# Substitutions in a nanobody against a nuclear transport factor 2 family protein

The target is a nuclear transport factor 2 family protein from an Omnitrophica bacterium.

Target sequence: MSSNISVVSFFKELNKDSMHLVDEFYDRNVLFRDPLVEIRGREGLRAYYDRLYRNVKEIDFDITYVIQENNNTALAWKMMLRADNFNGNKPLTVDGSSVIKFGGTEGKAVYHRDYFDLGEFVYEGIPVLGRLVRFVKGKMAQHHGAA

Starting nanobody, numbered sequentially along the chain: QVQLVESGGGSVQAGGSLRLSCAASGNSLSRYDVGWFRQAPGKEREGVAALITREGITYYADSVKGRFTVSLDNAKNTVYLQMNSLKPEDTALYYCAADSLLVLLLNRGEDAYAYWGQGTQVTVSA

A model of the two together, with the target as the first chain:
């Protein structure tokens, strides 16, 4: 169980200006996973969230249901995200779920895993390859297979 | 949280080849996307090649296309840049950089990469 902030509140309140909530929600030794990374430790996780949220202008989680048993929480959500120079500056909605386990001496999150389809980020008009080429500054040839 | 170390730089005559290595520790490169950058004296750092590791998708700057090839060796946790048909204008300090695809999608430019090597010098003589 959370000692400071509920799971639902954490998901709905976290943004680039509220990163102190990471210290309130997670154990120092948390293990975090998403489809792309595995991070050990709260400090590294906060740094990751700082980078993710840096250019996010709007983010909202619609928590569709929550299942809790003992120290385990599973939740389903729909995330709306808008960031500059991403998806034509239009909102993108991504469905996902999370498993969070609480424990340790303070009852904070010791495990957090997000599940979502990375393809939903790229196929709705956001060319992963185009944005990467632009960031590396060059006339890099597109080499990915056609959609 | 990954540490990157480049190696394989050196001096070579035009037309020659070199293979650069970007060895990672602290985390698996299979969880990151890797870019190769270079900076010639008095010039801005520029992107050379990139690898989207999970998709196996590669990109190259027009100036190096057909001459450079990027690859990943998961067992050695190392990304390689094979540089063939080298030209004097390829002379630069070469860097590898990494971050997750999601961070790269939501950020811009070389500032989107949090993890950088210290660079390895490549010098191509006429």
């Amino acid at each position: 169980m959370s000692s400071n902030i509920s799971v639902v509140s954490f998901f709905k309140e976290l943004n680039k200006d509220s990163m102190h909530l990471v210290d309130e929600f997670y154990d120092r030794n948390v293990l975090f996973r998403d489809p792309l990374v595995e991070i050990r430790g709260r400090e590294g996780l906060r740094a990751y969230y700082d980078r993710l949220y840096r250019n996010v202008k709007e983010i909202d989680f619609d928590i569709t249901y929550v299942i809790q048993e003992n120290n385990n929480t599973a939740l389903a959500w729909k995330m709306m995200l808008r960031a500059d120079n991403f998806n034509g500056n239009k909102p993108l909605t991504v469905d996902g779920s999370s498993v969070i386990k609480f424990g340790g001496t303070e009852g904070k999150a010791v495990y957090h895993r997000d599940y979502f389809d990375l393809g939903e980020f790229v196929y709705e008009g956001i060319p992963v390859l185009g944005r990467l080429v632009r960031f590396v500054k060059g006339k890099m040839a597109q080499h990915h297979g056609a959609a | 949280q990954v540490q990157l170390v480049e190696s394989g730089g050196g001096s070579v005559q035009a037309g020659g080849s070199l293979r650069l290595s970007c060895a990672a520790s602290g985390n698996s490169l299979s969880r990151y996307d890797v870019g190769w950058f270079r900076q010639a004296p008095g010039k801005e750092r520029e992107g050379v090649a990139a690898l989207i590791t999970r998709e196996g998708i590669t990109y190259y700057a027009d100036s190096v296309k057909g001459r450079f090839t990027v690859s990943l060796d998961n067992a050695k946790n190392t990304v390689y840049l094979q540089m063939n048909s080298l030209k004097p204008e390829d002379t630069a300090l070469y860097y590898c950089a990494a971050d997750s695809l999601l961070v790269l999608l939501l950020n811009r430019g070389e500032d989107a990469y949090a993890y950088w090597g210290q660079g390895t010098q490549v010098t191509v003589s006429a």

The structures here are computer models, so every effect on binding is a prediction, not a measurement.

## Round 1: Y113W

Q: What does Y113W, in the binder's CDR3 loop, do?

A: It comes out about level in the prediction, so the starting nanobody remains the working design. Y113 has no consistent contact, whereas the larger tryptophan meets target F135 in a shifted pose. An added aromatic contact need not bring a net gain.

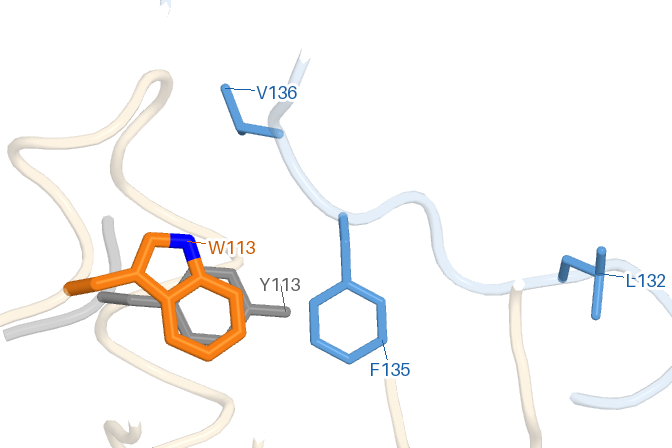
Y113W near target L132, F135 and V136, with the old side chain gray, the new one orange and target residues blue. Here and below, any dashes link polar atoms that lie close in one sampled model; the text counts only contacts that most of the models share.

## Round 2: L102Y

Q: How does L102Y in CDR3 fare?

A: The variant is a poorer predicted binder and is dropped. L102 nestles among target L36, L52 and F121, but with tyrosine the model finds no reliable placement. This hydrophobic patch may not accommodate a large ring with a polar hydroxyl.

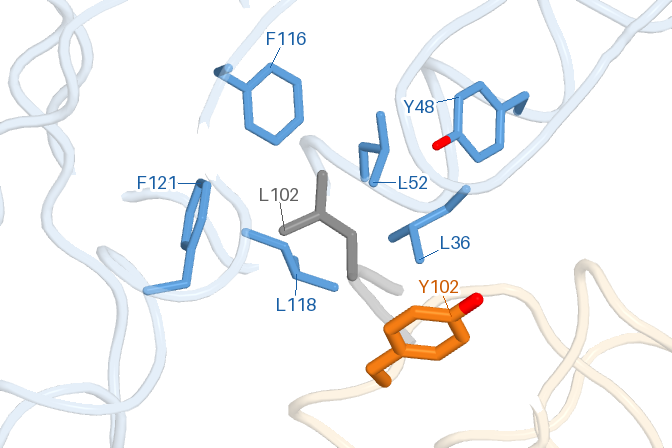
L102Y overlaid on the earlier pose, among target L36, L52 and F121.

## Round 3: Y113P

Q: What happens with Y113P in CDR3?

A: It comes out far ahead in the prediction and becomes the working design. The nanobody adopts a different pose, in which proline rests against the target's helical R51 and R54; tyrosine had no lasting partner. Proline restricts the backbone and may favor a loop shape that suits this surface.

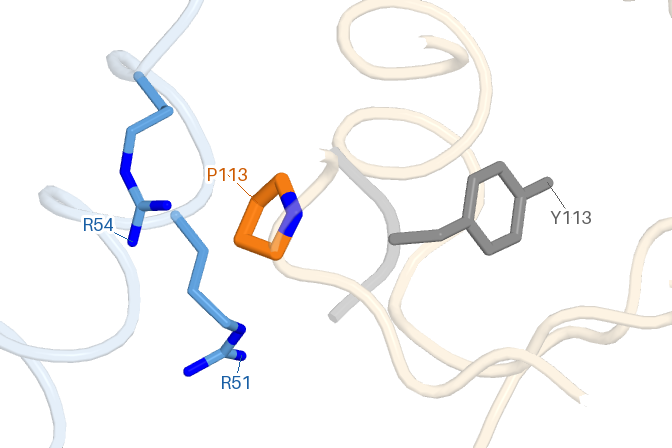
Y113P beside target R51 and R54, with the old binder overlaid on the new pose.

## Round 4: L101P, L105Y and N107D

Q: What is the joint effect of L101P, L105Y and N107D in CDR3?

A: Together they score far below the working design and are discarded. Binder L101 touches target L36, L105 lies against target F121, V122, G125 and I126, and N107 hydrogen-bonds to the backbone of target R51 and N55. The variant's pose is uncertain. Aspartate lacks asparagine's side-chain hydrogen-bond donor, but the proline or tyrosine could also be responsible.

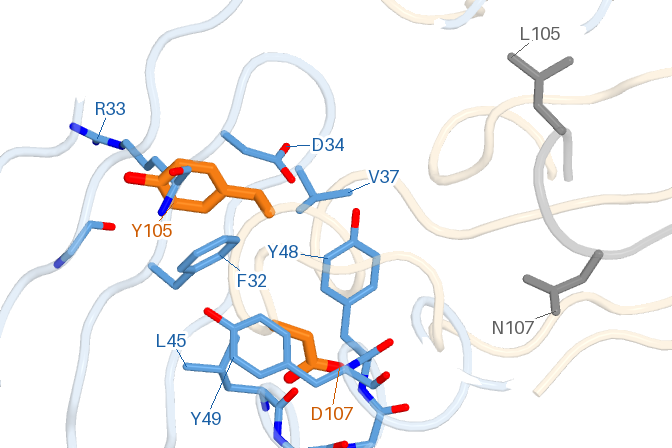
L105Y and N107D overlaid on the earlier pose, with target residues including F32, V37, Y48 and Y49.

## Round 5: I52N

Q: How does I52N in CDR2 affect the design?

A: The result is a better predicted binder, and N52 joins P113 in the working design. Isoleucine leans on target L36, while asparagine only grazes target L36 and L118. As the pose shifts, binder I57 gains target V122, and binder A112 gains target R51 and R54. Contacts from binder Y59, L105 and P113 to target V122, F121 and R51, respectively, disappear. The benefit may come from this resettling, since asparagine itself contributes little contact.

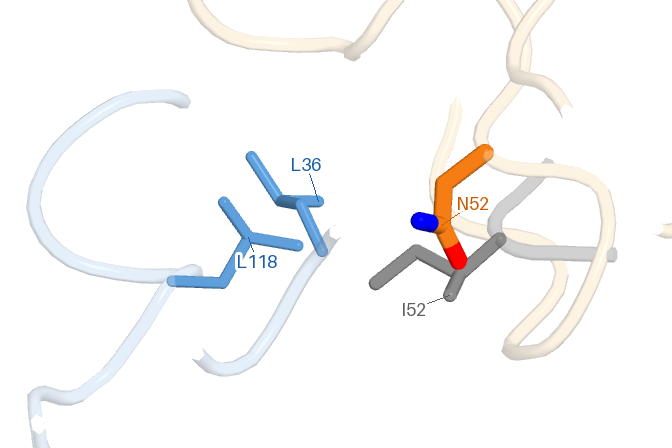
I52N near target L36 and L118.

## Round 6: V103R

Q: What follows from V103R in CDR3?

A: It falls far behind in the prediction and is not kept. V103 fits against the target helix at Y48, R51 and L52, and the arginine variant cannot be placed with confidence. A long side chain probably crowds this spot, and it also brings positive charge near target R51.

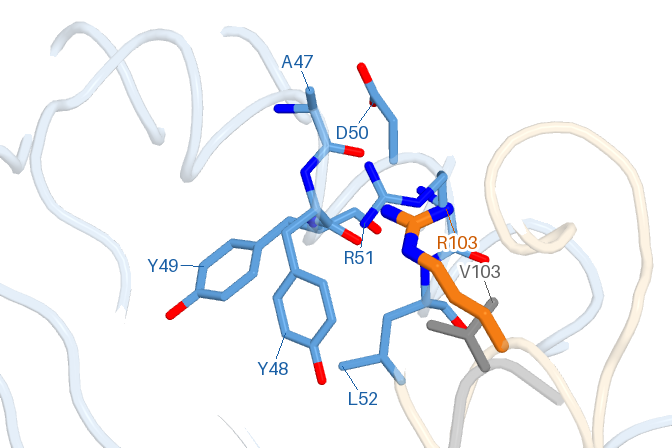
V103R overlaid on the earlier pose, beside target Y48, R51 and L52.

## Round 7: S100G, L102T and L106I

Q: How do S100G, L102T and L106I in CDR3 perform together?

A: This combination is a much poorer predicted binder and is set aside. Binder S100 touches target L36 and hydrogen-bonds to target Y48, L102 sits among target L36, L52, F116 and F121, and L106 meets target F86. No dependable pose emerges afterward. Glycine removes a hydroxyl and threonine shrinks a hydrophobic anchor, but no single substitution can be blamed.

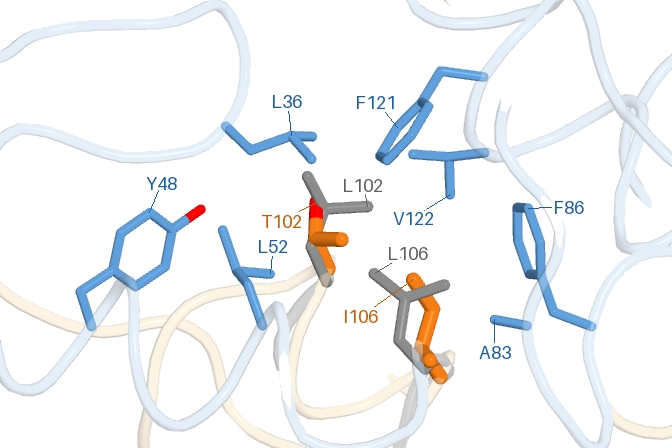
L102T and L106I with target residues including L36, L52, F86 and F121.

## Round 8: N107L

Q: What does N107L in CDR3 do?

A: The variant scores far below the working design, which stays as it is. N107 hydrogen-bonds to the backbone of target R51 and N55, and with leucine the complex has no clear arrangement. Leucine is similar in size but its side chain cannot form hydrogen bonds, suggesting that the amide matters.

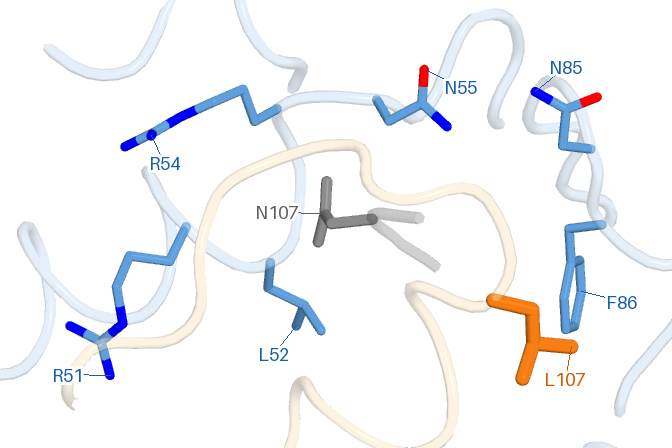
N107L overlaid on the earlier pose, near target R51, L52 and N55.

## Round 9: R54F, D99I and E110A

Q: What comes of R54F in CDR2 with D99I and E110A in CDR3?

A: The prediction puts them far behind, and none is retained. Binder R54 only brushes target P35 and L36, and binder E110 lightly touches target R54 and N55, whereas binder D99 forms a salt bridge with target R51. The model cannot settle on a pose for the variant. Losing the bridge is a plausible cause, though this round does not isolate it.

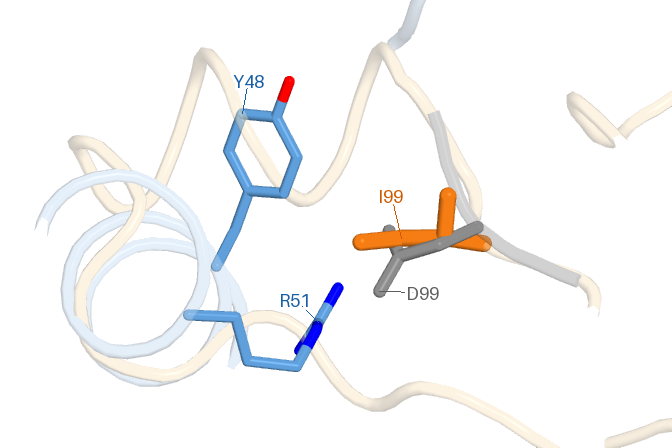
D99I overlaid on the earlier pose, near target Y48 and R51.

## Round 10: L106Y

Q: How does L106Y in CDR3 compare?

A: It is a much poorer predicted binder and is dropped. Tyrosine keeps leucine's backbone hydrogen bond to target N55 and its contact with target F86, and adds target L81, A83 and F121. Binder L105 and R108 gain contacts with target F86 and N85, respectively. However, binder N107 and R108 lose their hydrogen bonds to the backbone of target N55 and N85, and binder A112 loses target R51. The bulky ring seems to fit at its neighbors' expense.

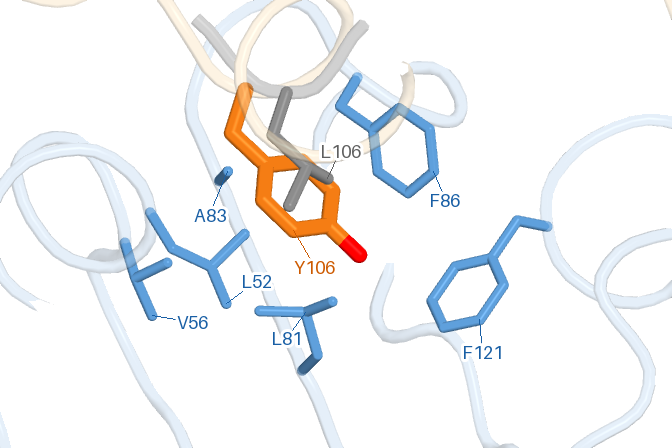
L106Y among target L81, A83, F86 and F121.

## Round 11: D99N, L102V and A112P

Q: What is the effect of D99N, L102V and A112P in CDR3?

A: They score far below the working design and are left out. Binder D99 pairs with target R51, L102 occupies the patch around target F116 and F121, and A112 lies against target R51 and R54. The variant has no trustworthy pose. Removing the charge, shortening the leucine or constraining the backbone could each contribute.

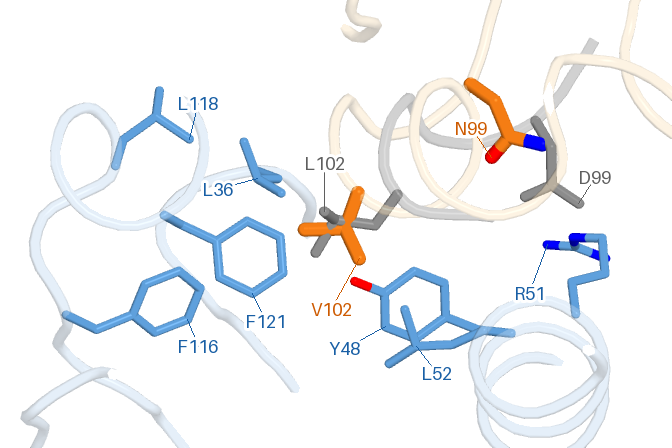
L102V and D99N with target residues including L36, R51, F116 and F121.

## Round 12: L101F, N107F and A114I

Q: What happens when CDR3 takes L101F, N107F and A114I?

A: The design comes out far behind in the prediction and is discarded. Binder L101 contacts target L36 and L118, A114 contacts target R51, and N107 bonds to the target backbone. With all three enlarged, the placement is unresolved. Losing the N107 amide fits round 8, although crowding at the other positions may add to the cost.

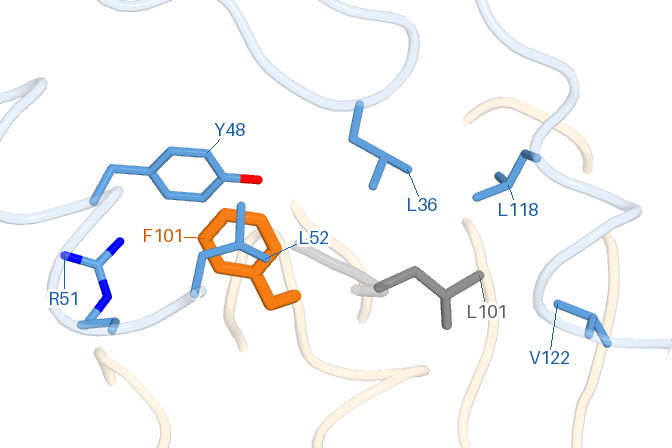
L101F overlaid on the earlier pose, with target residues including L36, L118 and V122.

## Round 13: V103I

Q: How does V103I in CDR3 fare?

A: Predicted binding is much poorer, so valine stays. Isoleucine adds just one methylene to the side chain that meets target Y48, R51 and L52, yet no convincing pose remains. Taken with V103R, this suggests that space is tight regardless of charge.

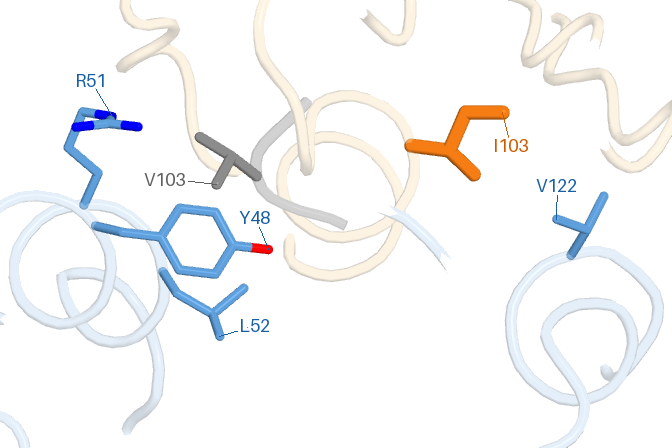
V103I overlaid on the earlier pose, beside target Y48, R51 and L52.

## Round 14: L106N

Q: What does L106N in CDR3 bring?

A: It scores far below the working design and is not adopted. L106 touches target F86 and makes a backbone hydrogen bond to target N55; the asparagine variant cannot be reliably positioned. Any backbone bond could in principle survive, so the likelier problem is a polar side chain facing a hydrophobic surface.

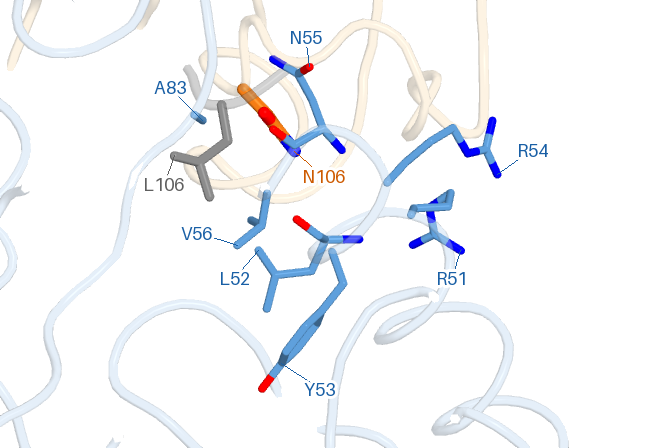
L106N overlaid on the earlier pose, with target residues including L52, N55, V56 and A83.

## Round 15: S28T, L106I and R108P

Q: How does S28T in CDR1 perform with L106I and R108P in CDR3?

A: The trio comes out ahead in the prediction, and all three enter the working design. Binder position 28 has no stable contact before or after. I106 keeps the backbone bond to target N55 and the contact with target F86, and adds target L81. P108 rests against target N85, replacing arginine's hydrogen bond to that residue's backbone, while binder N107 gains close contact with target N55.

Better hydrophobic fit and a stiffer loop may both help, but the credit cannot be divided. Isoleucine's acceptance here suggests that round 7 suffered mainly from S100G or L102T.

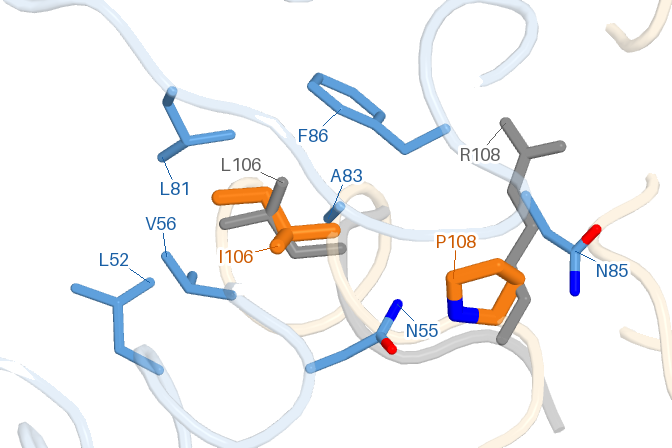
L106I and R108P with target residues including N55, L81, N85 and F86.

## Round 16: N107R

Q: What is the result of N107R in CDR3?

A: The variant is a much poorer predicted binder, and asparagine stays. N107 now hydrogen-bonds to the backbone of target R51, L52 and N55, and replacing it leaves the pose in doubt. Arginine can donate hydrogen bonds too, but it is probably too long to reproduce this geometry.

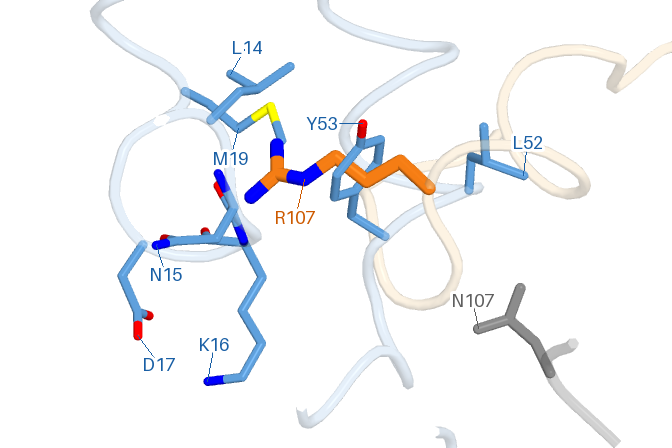
N107R overlaid on the earlier pose, with target residues including L14, N15, L52 and Y53.

## Round 17: D99V

Q: How does D99V in CDR3 affect the design?

A: It lands far behind in the prediction and is dropped. Valine cannot make aspartate's salt bridge with target R51, and the model offers no firm placement. This lone substitution supports the inference that losing the charge also hurts in rounds 9 and 11.

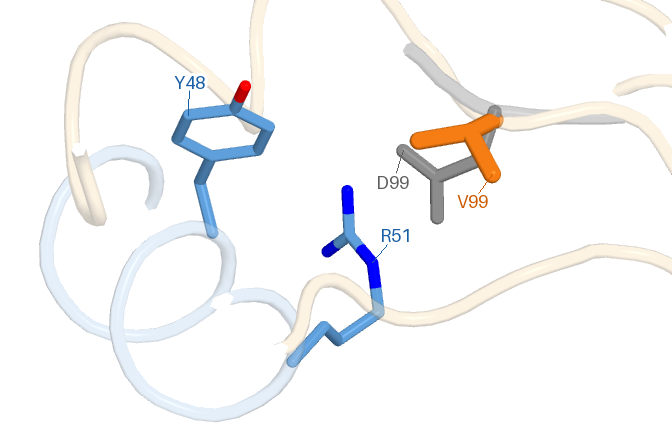
D99V overlaid on the earlier pose, near target Y48 and R51.

## The final design

The best design overall comes from round 15 and carries S28T, I52N, L106I, R108P and Y113P. It is a far better predicted binder than the starting nanobody, and its interface is modeled with confidence.

Final sequence: QVQLVESGGGSVQAGGSLRLSCAASGNTLSRYDVGWFRQAPGKEREGVAALNTREGITYYADSVKGRFTVSLDNAKNTVYLQMNSLKPEDTALYYCAADSLLVLLINPGEDAPAYWGQGTQVTVSA

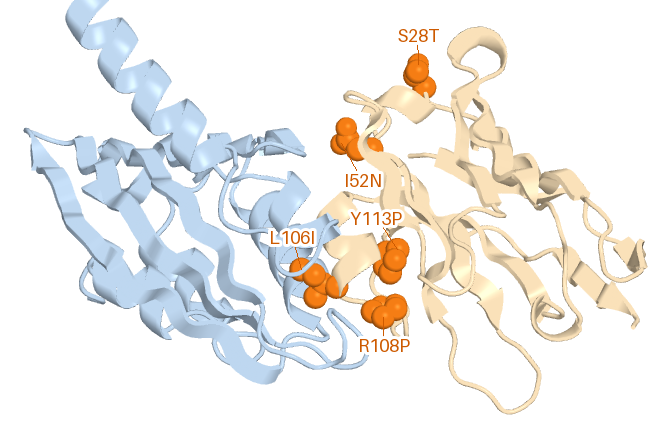
The whole final complex, with the target pale blue, the binder pale orange and side chains that differ from the start as orange spheres.

## What this target wants from a binder

The predictions favor a CDR3 that lays closely fitting aliphatic side chains on the target's hydrophobic surface. That means leucine at binder 102 against target L36, F116 and F121, valine at 103 against target Y48, R51 and L52, and isoleucine or leucine at 106 against target F86. Binder L101 and L105 extend this surface, as do I57 and Y59 in CDR2, though none is tested alone.

Among polar contacts, the predictions favor aspartate at binder 99 opposite target R51 and asparagine at 107 bonded to the target backbone. Binder S100 adds a hydrogen bond to target Y48. Proline at binder 113 and asparagine at 52 each help, possibly by changing how the nanobody sits, while proline at 108 is supported only in combination.

The predictions argue against extra bulk at binder 103, tyrosine at 102 or 106, asparagine at 106, removal of the charge at 99 and replacement of N107. They favor preserving the fit of the whole loop over adding contacts at any one position.